The target is a bacterial arylesterase.

Target sequence: MRIRPRQIPRRLLAAGALLVALTACTDERPDPTHSDPTPSAEGAAAAETTPARPRVVVLGDSITAGLGLPPREAFPAVLQQRLDEAGYDFEVVAAGVSGDTSAGGLRRLDWVLEGDVRILVLELGGNDGLRGLTVKQMKQNLDAIIERTEARGIDVLLCGMEAPANFGASYTADFRRAFQDLARARDVPLLPFVLEGVAGVTALNQPDGIHPNAEGARRVADNVWKMLEPMLAPAAAS

Starting minibinder sequence: MRLSRRERRKAERALRKFVRRIAKQHGMSEEEASRLLAELQELMARALEALRGVPLTRRDMYQLYEGVWAIVMPGLPI

Predicted structure:
Amino acid sequence: MRIRPRQIPRRLLAAGALLVALTACTDERPDPTHSDPTPSAEGAAAAETTPARPRVVVLGDSITAGLGLPPREAFPAVLQQRLDEAGYDFEVVAAGVSGDTSAGGLRRLDWVLEGDVRILVLELGGNDGLRGLTVKQMKQNLDAIIERTEARGIDVLLCGMEAPANFGASYTADFRRAFQDLARARDVPLLPFVLEGVAGVTALNQPDGIHPNAEGARRVADNVWKMLEPMLAPAAAS
Amino acid sequence: MRLSRRERRKAERALRKFVRRIAKQHGMSEEEASRLLAELQELMARALEALRGVPLTRRDMYQLYEGVWAIVMPGLPI
Repeated sequence: MRIRPRQIPRRLLAAGALLVALTACTDERPDPTHSDPTPSAEGAAAAETTPARPRVVVLGDSITAGLGLPPREAFPAVLQQRLDEAGYDFEVVAAGVSGDTSAGGLRRLDWVLEGDVRILVLELGGNDGLRGLTVKQMKQNLDAIIERTEARGIDVLLCGMEAPANFGASYTADFRRAFQDLARARDVPLLPFVLEGVAGVTALNQPDGIHPNAEGARRVADNVWKMLEPMLAPAAAS
Repeated sequence: MRLSRRERRKAERALRKFVRRIAKQHGMSEEEASRLLAELQELMARALEALRGVPLTRRDMYQLYEGVWAIVMPGLPI
């Protein structure tokens, strides 16, 4: 069977869309049947100390949490190393919850922003895409997160994601554009794809092909660092 | 794909470690987590075989992996 190159994404998308339609047609209220990670426990532990330093908070999902990695190898921990090496007196707070959607992030935003938070690194949307949730709903949730964060005087770095091929070319294009539109509308910095240089590289990912391994996580941290450091420099100049 | 014996053993250790973490995070047995990962890898292999000879960007590959993950582990493993 011969397949022309320009047809393969659509053929895969059609087959995947059918399979995902069978699994993703559920619209879900909060679902207690999953062993939900308790997001408050992870964030609360960080807040129990008396922090001496202003904070960079990473609000995210399994990429932020470092699923499959020791916490010290997750990209927020590597980001802390970059801050320390460059002489910035900031604490990086990892607020990743594996499986979290943009809606999940919005629900816990107030807790995540407790303390002296100066920058929010926003790394959500991947699970919205995996579940085939509407781009409009994701965009509204991320917009609300950005709006409420900025209303507190906190700067935002928006991290873009890519959607699964299953839901069609229109969905994946709209998904990518949503991050661009949000960044423009809210005038916030955008890292266009948080997994740039990592995604699709077998040597940088765990066996599932989508979660970074330790070296991949260091590359993710470097992607974020390039965008984050300029946001710190005006404060550090004092 | 030719791995040395040492490389193969390192890969096997990494795989077991990954399976344990997935199982723990999602409240499933290690046997169930291992089965889902094998199903994911099998489905990905079939997708790549069907696309043999088609140029795929790294972004295409990632979106394909995400798609396979969404089929095998609906809900929240990411």

Every structure and outcome that follows is a computed prediction, plausible but never checked by experiment.

## Design 1: I78V

We began at the binder's C-terminus with I78V, and the ranking hardly moved. Ile78 had rested against the target's Leu130, Ile210 and His211, with backbone hydrogen bonds to Gly99 and Asn127. The shorter valine lost Ile210 but kept the rest and, as the pose shifted, added a backbone hydrogen bond to Ser62. Those changes may have offset each other. Ile78 stayed.

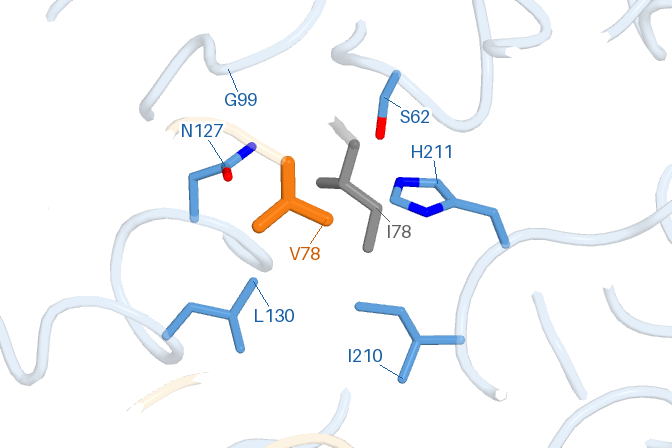
I78V is shown with the old side chain in gray, the new one in orange, and target residues, including Leu130, Ile210 and His211, in blue. Dashes in these pictures mark polar contacts in a single prediction; the text goes by what most predictions agree on, which may be fewer bonds.

## Design 2: R59K

R59K, in the binder's third helix, was predicted to impair binding severely. Arg59 had formed salt bridges with the target's Glu162 and Glu196, and with lysine the binder could not be placed reliably. Since the charge was unchanged, arginine's longer reach and broad guanidinium group were probably what suited these carboxylates.

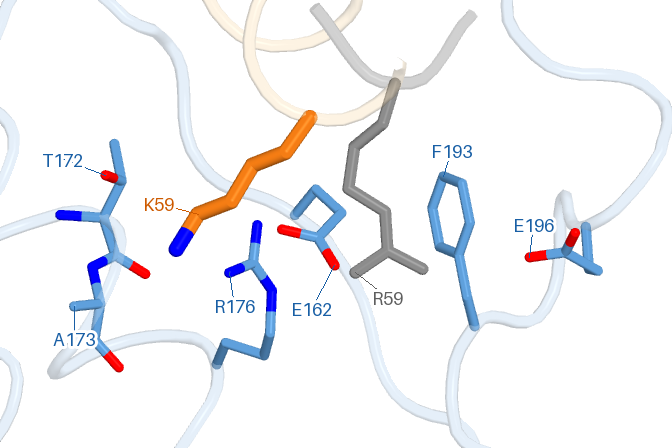
R59K is overlaid on the earlier pose, near target residues Glu162, Arg176 and Glu196.

## Design 3: R58N

Next door, R58N ranked higher and became the running best. Arg58 had leaned on the target's Val201, whereas asparagine only brushed the loop from Ala199 to Val201. The pose shifted, bringing binder Ala50 against target Leu18, and binder Leu51 against Ala15 and Leu18. Removing the long side chain may have let these hydrophobic surfaces meet.

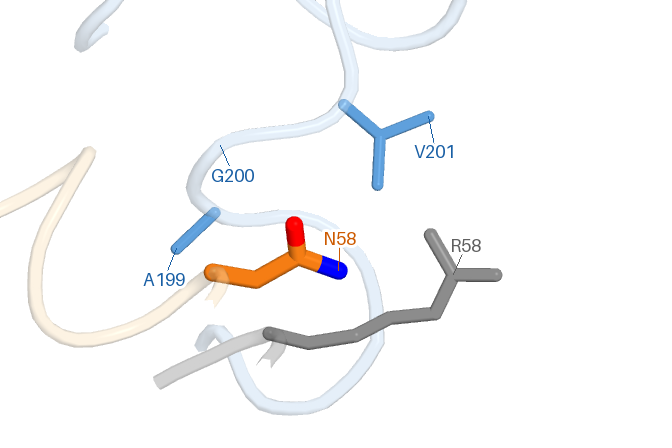
R58N appears beside the target's Ala199, Gly200 and Val201.

## Design 4: Y65Q

With Asn58 carried forward, Y65Q ranked far lower than the running best. Tyr65, in the third helix, had lain against the target's Asp208 and Gly209. The glutamine variant gave no trustworthy pose, suggesting that a flexible amide was a poor replacement for a flat ring against this loop.

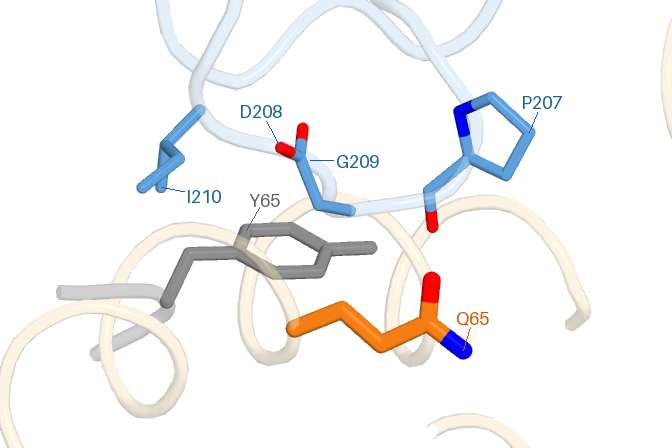
Y65Q is superimposed on the earlier pose, with target residues Pro207 to Ile210.

## Design 5: L40N

In the second helix, L40N was far inferior by the score. Leu40 had been in contact with the target's Asp208, and asparagine left the binder's placement uncertain. A polar residue might look natural beside an aspartate, but this spot seemingly depended on leucine's nonpolar fit.

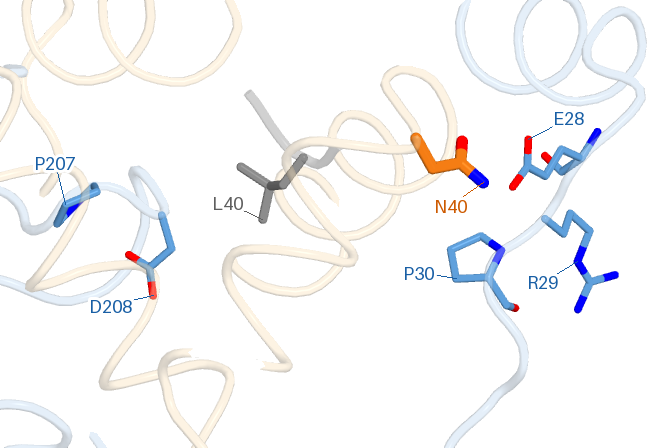
L40N is laid onto the earlier pose, near the target's Pro30, Pro207 and Asp208.

## Design 6: Q41L

The neighboring mutation Q41L was predicted to impair binding greatly. Binder Gln41 had hydrogen-bonded to the backbone of target Pro207, which a leucine side chain cannot do. No dependable pose emerged, plausibly because that bond helped position the second helix.

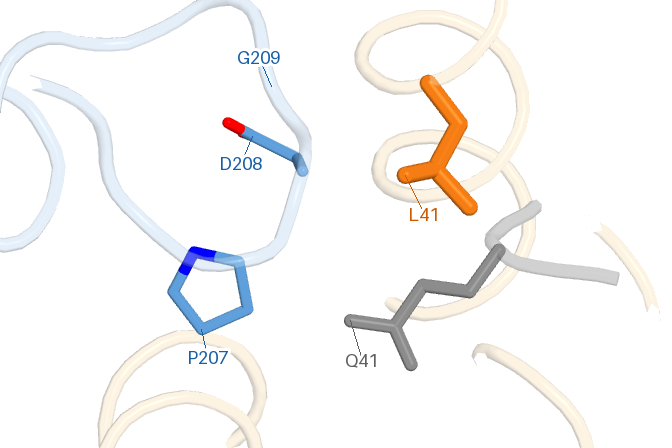
Q41L is drawn on the earlier pose, with target Pro207, Asp208 and Gly209.

## Design 7: G67W

Back in the third helix, G67W ranked much lower. Gly67 had only grazed the target's Leu19, Pro164 and Asn166. Tryptophan reached Gly16, Leu19, Ala165 and Asn166, but packing was lost between binder Leu51 and target Leu18, and between binder Gln63 and target Glu162. The bulky ring may have wedged the surfaces apart.

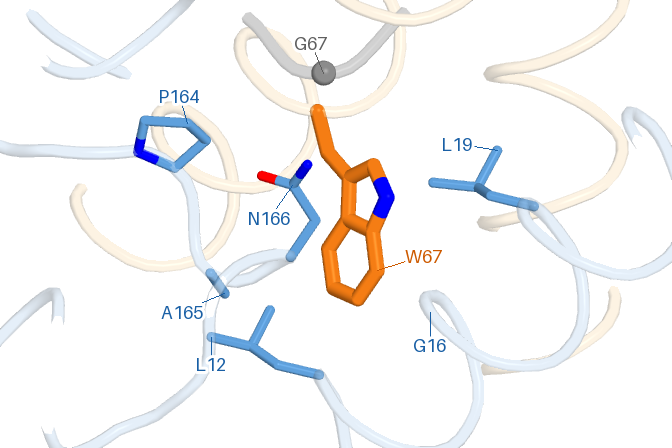
G67W is shown among target residues including Gly16, Leu19, Ala165 and Asn166.

## Design 8: M61I and E66L

Together, M61I and E66L in the third helix were predicted to improve binding, and both entered the running best. Ile61 settled against the target's Gly200, which methionine had scarcely reached. Leu66 kept glutamate's contacts with target Ala163 and Pro164 and added Ile210, although binder Gln63 lost its packing on Glu162 and its hydrogen bond to the Ala163 backbone.

Taking a charge out of a nonpolar patch is an attractive explanation, but neither mutation was tried alone, so the credit belongs to the pair.

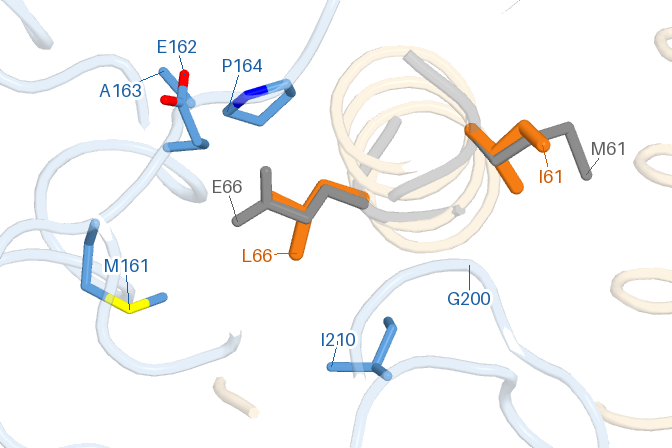
E66L and M61I appear with the target's Ala163, Pro164, Gly200 and Ile210.

## Design 9: F18S

F18S, in the first helix, was superior by the score and became the running best. Phe18 had covered the target's Gln206, Pro207 and Asp208, while serine touched only Pro207. However, binder Ala14 now met Pro207 too, and binder Arg21 gained a salt bridge with Asp208. The large ring had probably been in its neighbors' way.

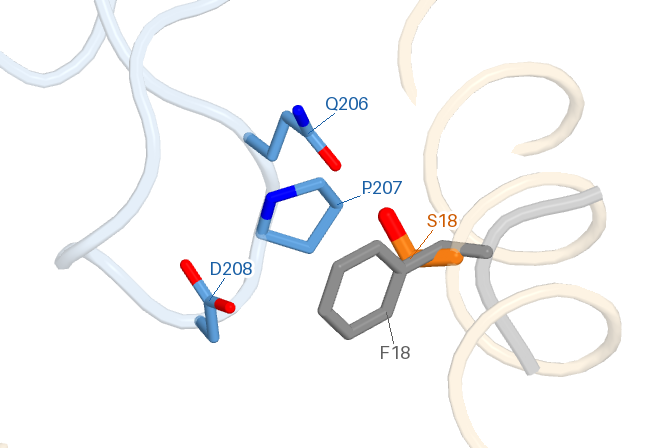
F18S faces target residues Gln206, Pro207 and Asp208.

## Design 10: P77R

In the binder's tail, P77R ranked lower. Proline and arginine both touched the target's Gly99, so the differences lay elsewhere. Binder Tyr65 traded target Asp208 for Ile210, Leu40 lost Asp208, and Asn58 lost Gly200. Meanwhile, binder Leu66 reached Leu130, and Trp69 hydrogen-bonded to the Asp208 backbone. This mixture did not clearly explain the decline, though proline's rigidity may have steadied the tail.

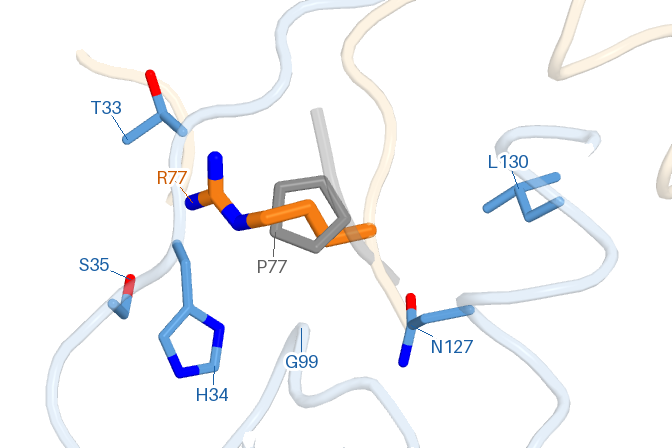
P77R is shown near the target's Gly99, Asn127 and Leu130.

## Design 11: L76R

L76R left predicted binding essentially unchanged and was not kept. Either side chain at this tail position merely skimmed the target's Leu130, which may be why a charge was tolerated. Packing of binder Asn58 on target Gly200, and of binder Trp69 on target Asp208, disappeared without evident cost.

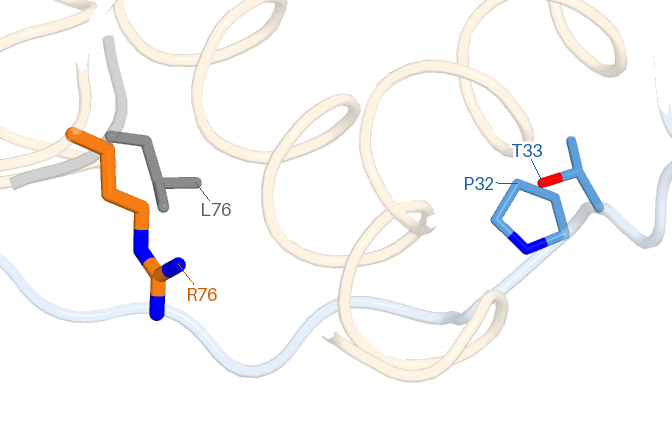
L76R appears with target residues Pro32 and Thr33.

## Design 12: N58H

N58H ranked about level with the running best, so asparagine remained. By now binder Asn58 sat against the target's Gly200, whereas histidine made only glancing contact with Ala199, Gly200 and Val201. Close packing from this position seemed to contribute little.

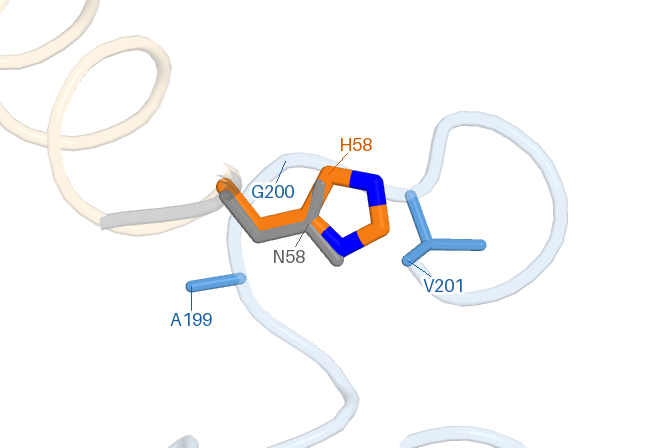
N58H lies alongside the target's Ala199, Gly200 and Val201.

## Design 13: Y65Q and P74S

Pairing Y65Q with P74S gave a design that was inferior by the score. Gln65 touched the target's Gly209 and hydrogen-bonded to its backbone, but lacked tyrosine's contact with Asp208. In the tail, Pro74 had brushed target Pro30, Asp31 and Pro32, and serine found no stable partner. Binder Arg21 and Asn58 also parted from target Gly68 and Gly200, respectively. Given design 4, losing the ring was the likelier cause, although P74S was never isolated.

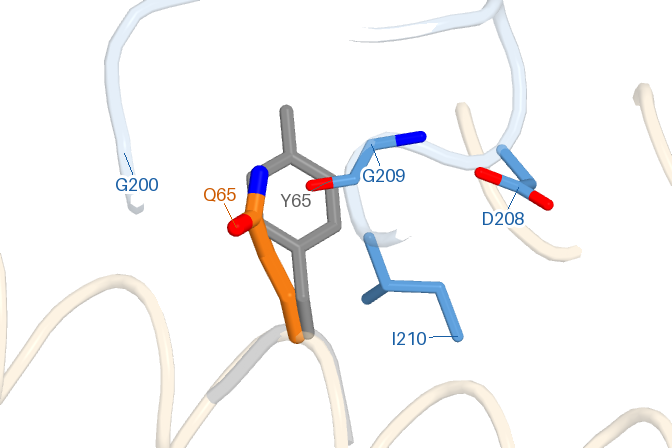
Y65Q is shown with target Gly200, Asp208, Gly209 and Ile210.

## Design 14: L40F

L40F was predicted to impair binding. Phenylalanine still met the target's Asp208, but contacts changed elsewhere. Binder Asn58 and Trp69 gained hydrogen bonds to the target backbone at Ala199 and Asp208, and binder Tyr65 reached Ile210. In exchange, binder Gln25, Asn58 and Leu64 lost their packing on target Leu67, Gly200 and Ala15, respectively. Taken with L40N, this suggested that leucine's size and shape mattered as well as its hydrophobicity.

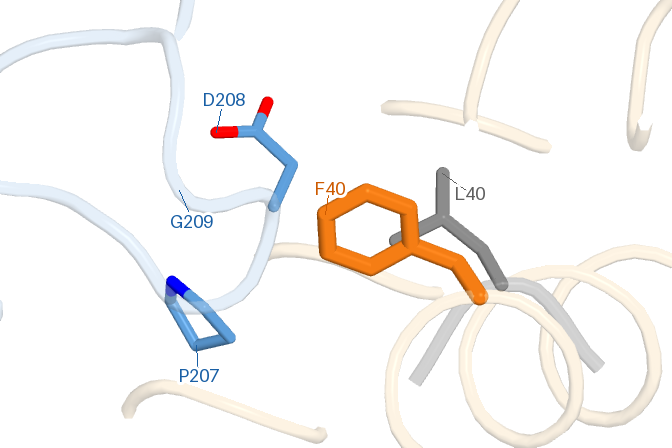
L40F sits by the target's Pro207, Asp208 and Gly209.

## Design 15: G67S

G67S made little difference to the ranking, and glycine stayed. Where glycine had made only faint contact, serine rested on target Asn166 and hydrogen-bonded to the backbone of Ala165 and Asn166. Binder Gln63 also regained its bond to Ala163. Against that, binder Leu51 and Arg59 lost packing on target Leu18 and Glu162, and binder Asp60 lost its salt bridge with Arg11. A small residue apparently fitted, with gains and losses roughly balanced.

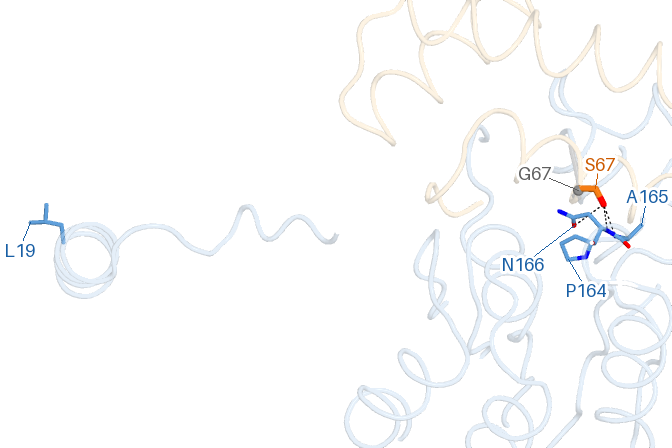
G67S appears among target residues Leu19, Pro164, Ala165 and Asn166.

## Design 16: S18A

S18A was comparable by the score, leaving the running best as it was. Alanine touched the target's Pro207 just as serine had. The hydroxyl therefore looked dispensable, and the earlier gain from F18S more likely came from removing bulk.

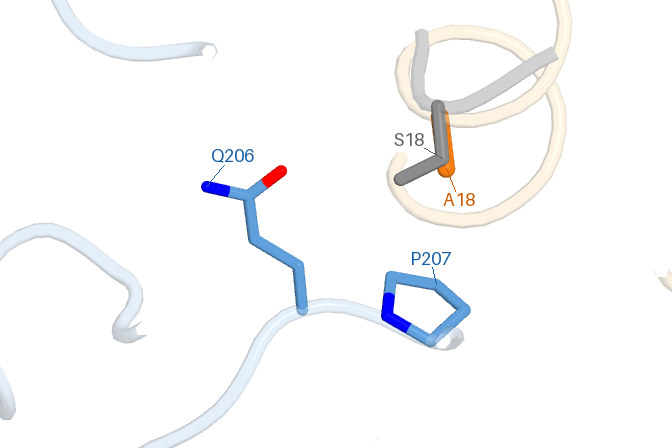
S18A is drawn next to the target's Gln206 and Pro207.

## Design 17: Y65T and I78M

The combination of Y65T and I78M ranked lower. Thr65 kept the target's Gly209 but exchanged Asp208 for Ile210. Met78 preserved the backbone hydrogen bonds and the contacts with target Leu130 and Ile210, while trading His211 for Gly126. The pose shifted, and binder Arg21, Asn58 and Leu64 came away from target Gly68, Gly200 and Ala15, respectively. The result fitted a preference for tyrosine at position 65, but either mutation could have contributed.

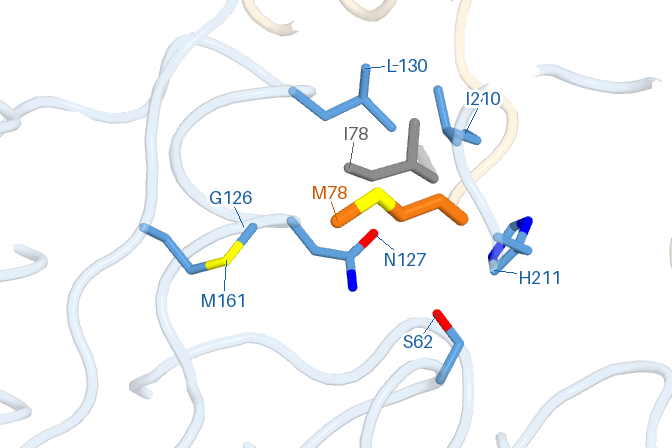
I78M is shown with target residues including Gly126, Leu130, Ile210 and His211.

## What this target wants

The best design overall was design 9, which carried F18S, R58N, M61I and E66L. It ranked far higher than the start, and its interface was predicted with confidence.

Final sequence: MRLSRRERRKAERALRKSVRRIAKQHGMSEEEASRLLAELQELMARALEALRGVPLTNRDIYQLYLGVWAIVMPGLPI

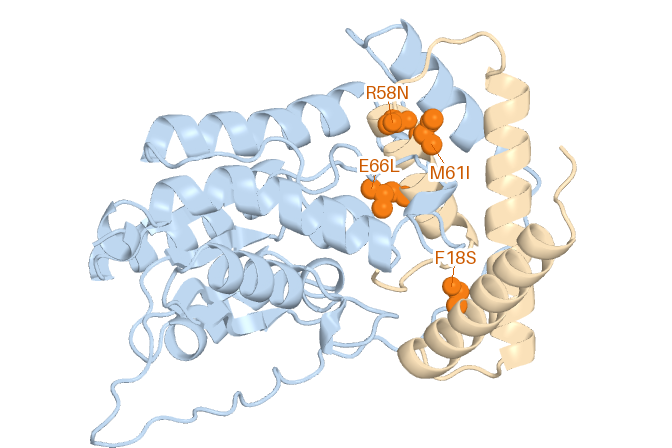
The whole final complex has the target in pale blue and the binder in pale orange, with side chains that differ from the start as orange spheres.

The predictions favor a binder that surrounds the target's loop from Gln206 to His211. On the binder, that means leucine at 40, glutamine at 41 to bond with the Pro207 backbone, and tyrosine at 65 to lie along Asp208 and Gly209. They also favor arginine at 59, facing the target's Glu162 and Glu196. Binder Tyr62 and Trp69 made broad aromatic contacts too, but were never varied.

Binder position 18 is best kept small, as serine or alanine, probably to give Arg21 access to target Asp208. Nonpolar Ile61 and Leu66 are favored as a pair. Asparagine is preferred to arginine at 58, with histidine doing about as well as asparagine. Position 67 accepts glycine or serine, and the tail tolerates arginine at 76 or valine at 78.

The predictions argue against bulky rings at binder positions 18, 40 and 67, asparagine at 40, leucine at 41, arginine at 77, and removing the ring at 65. Even lysine at 59 is disfavored, so matching this target's charge appears to be insufficient without the shape to go with it.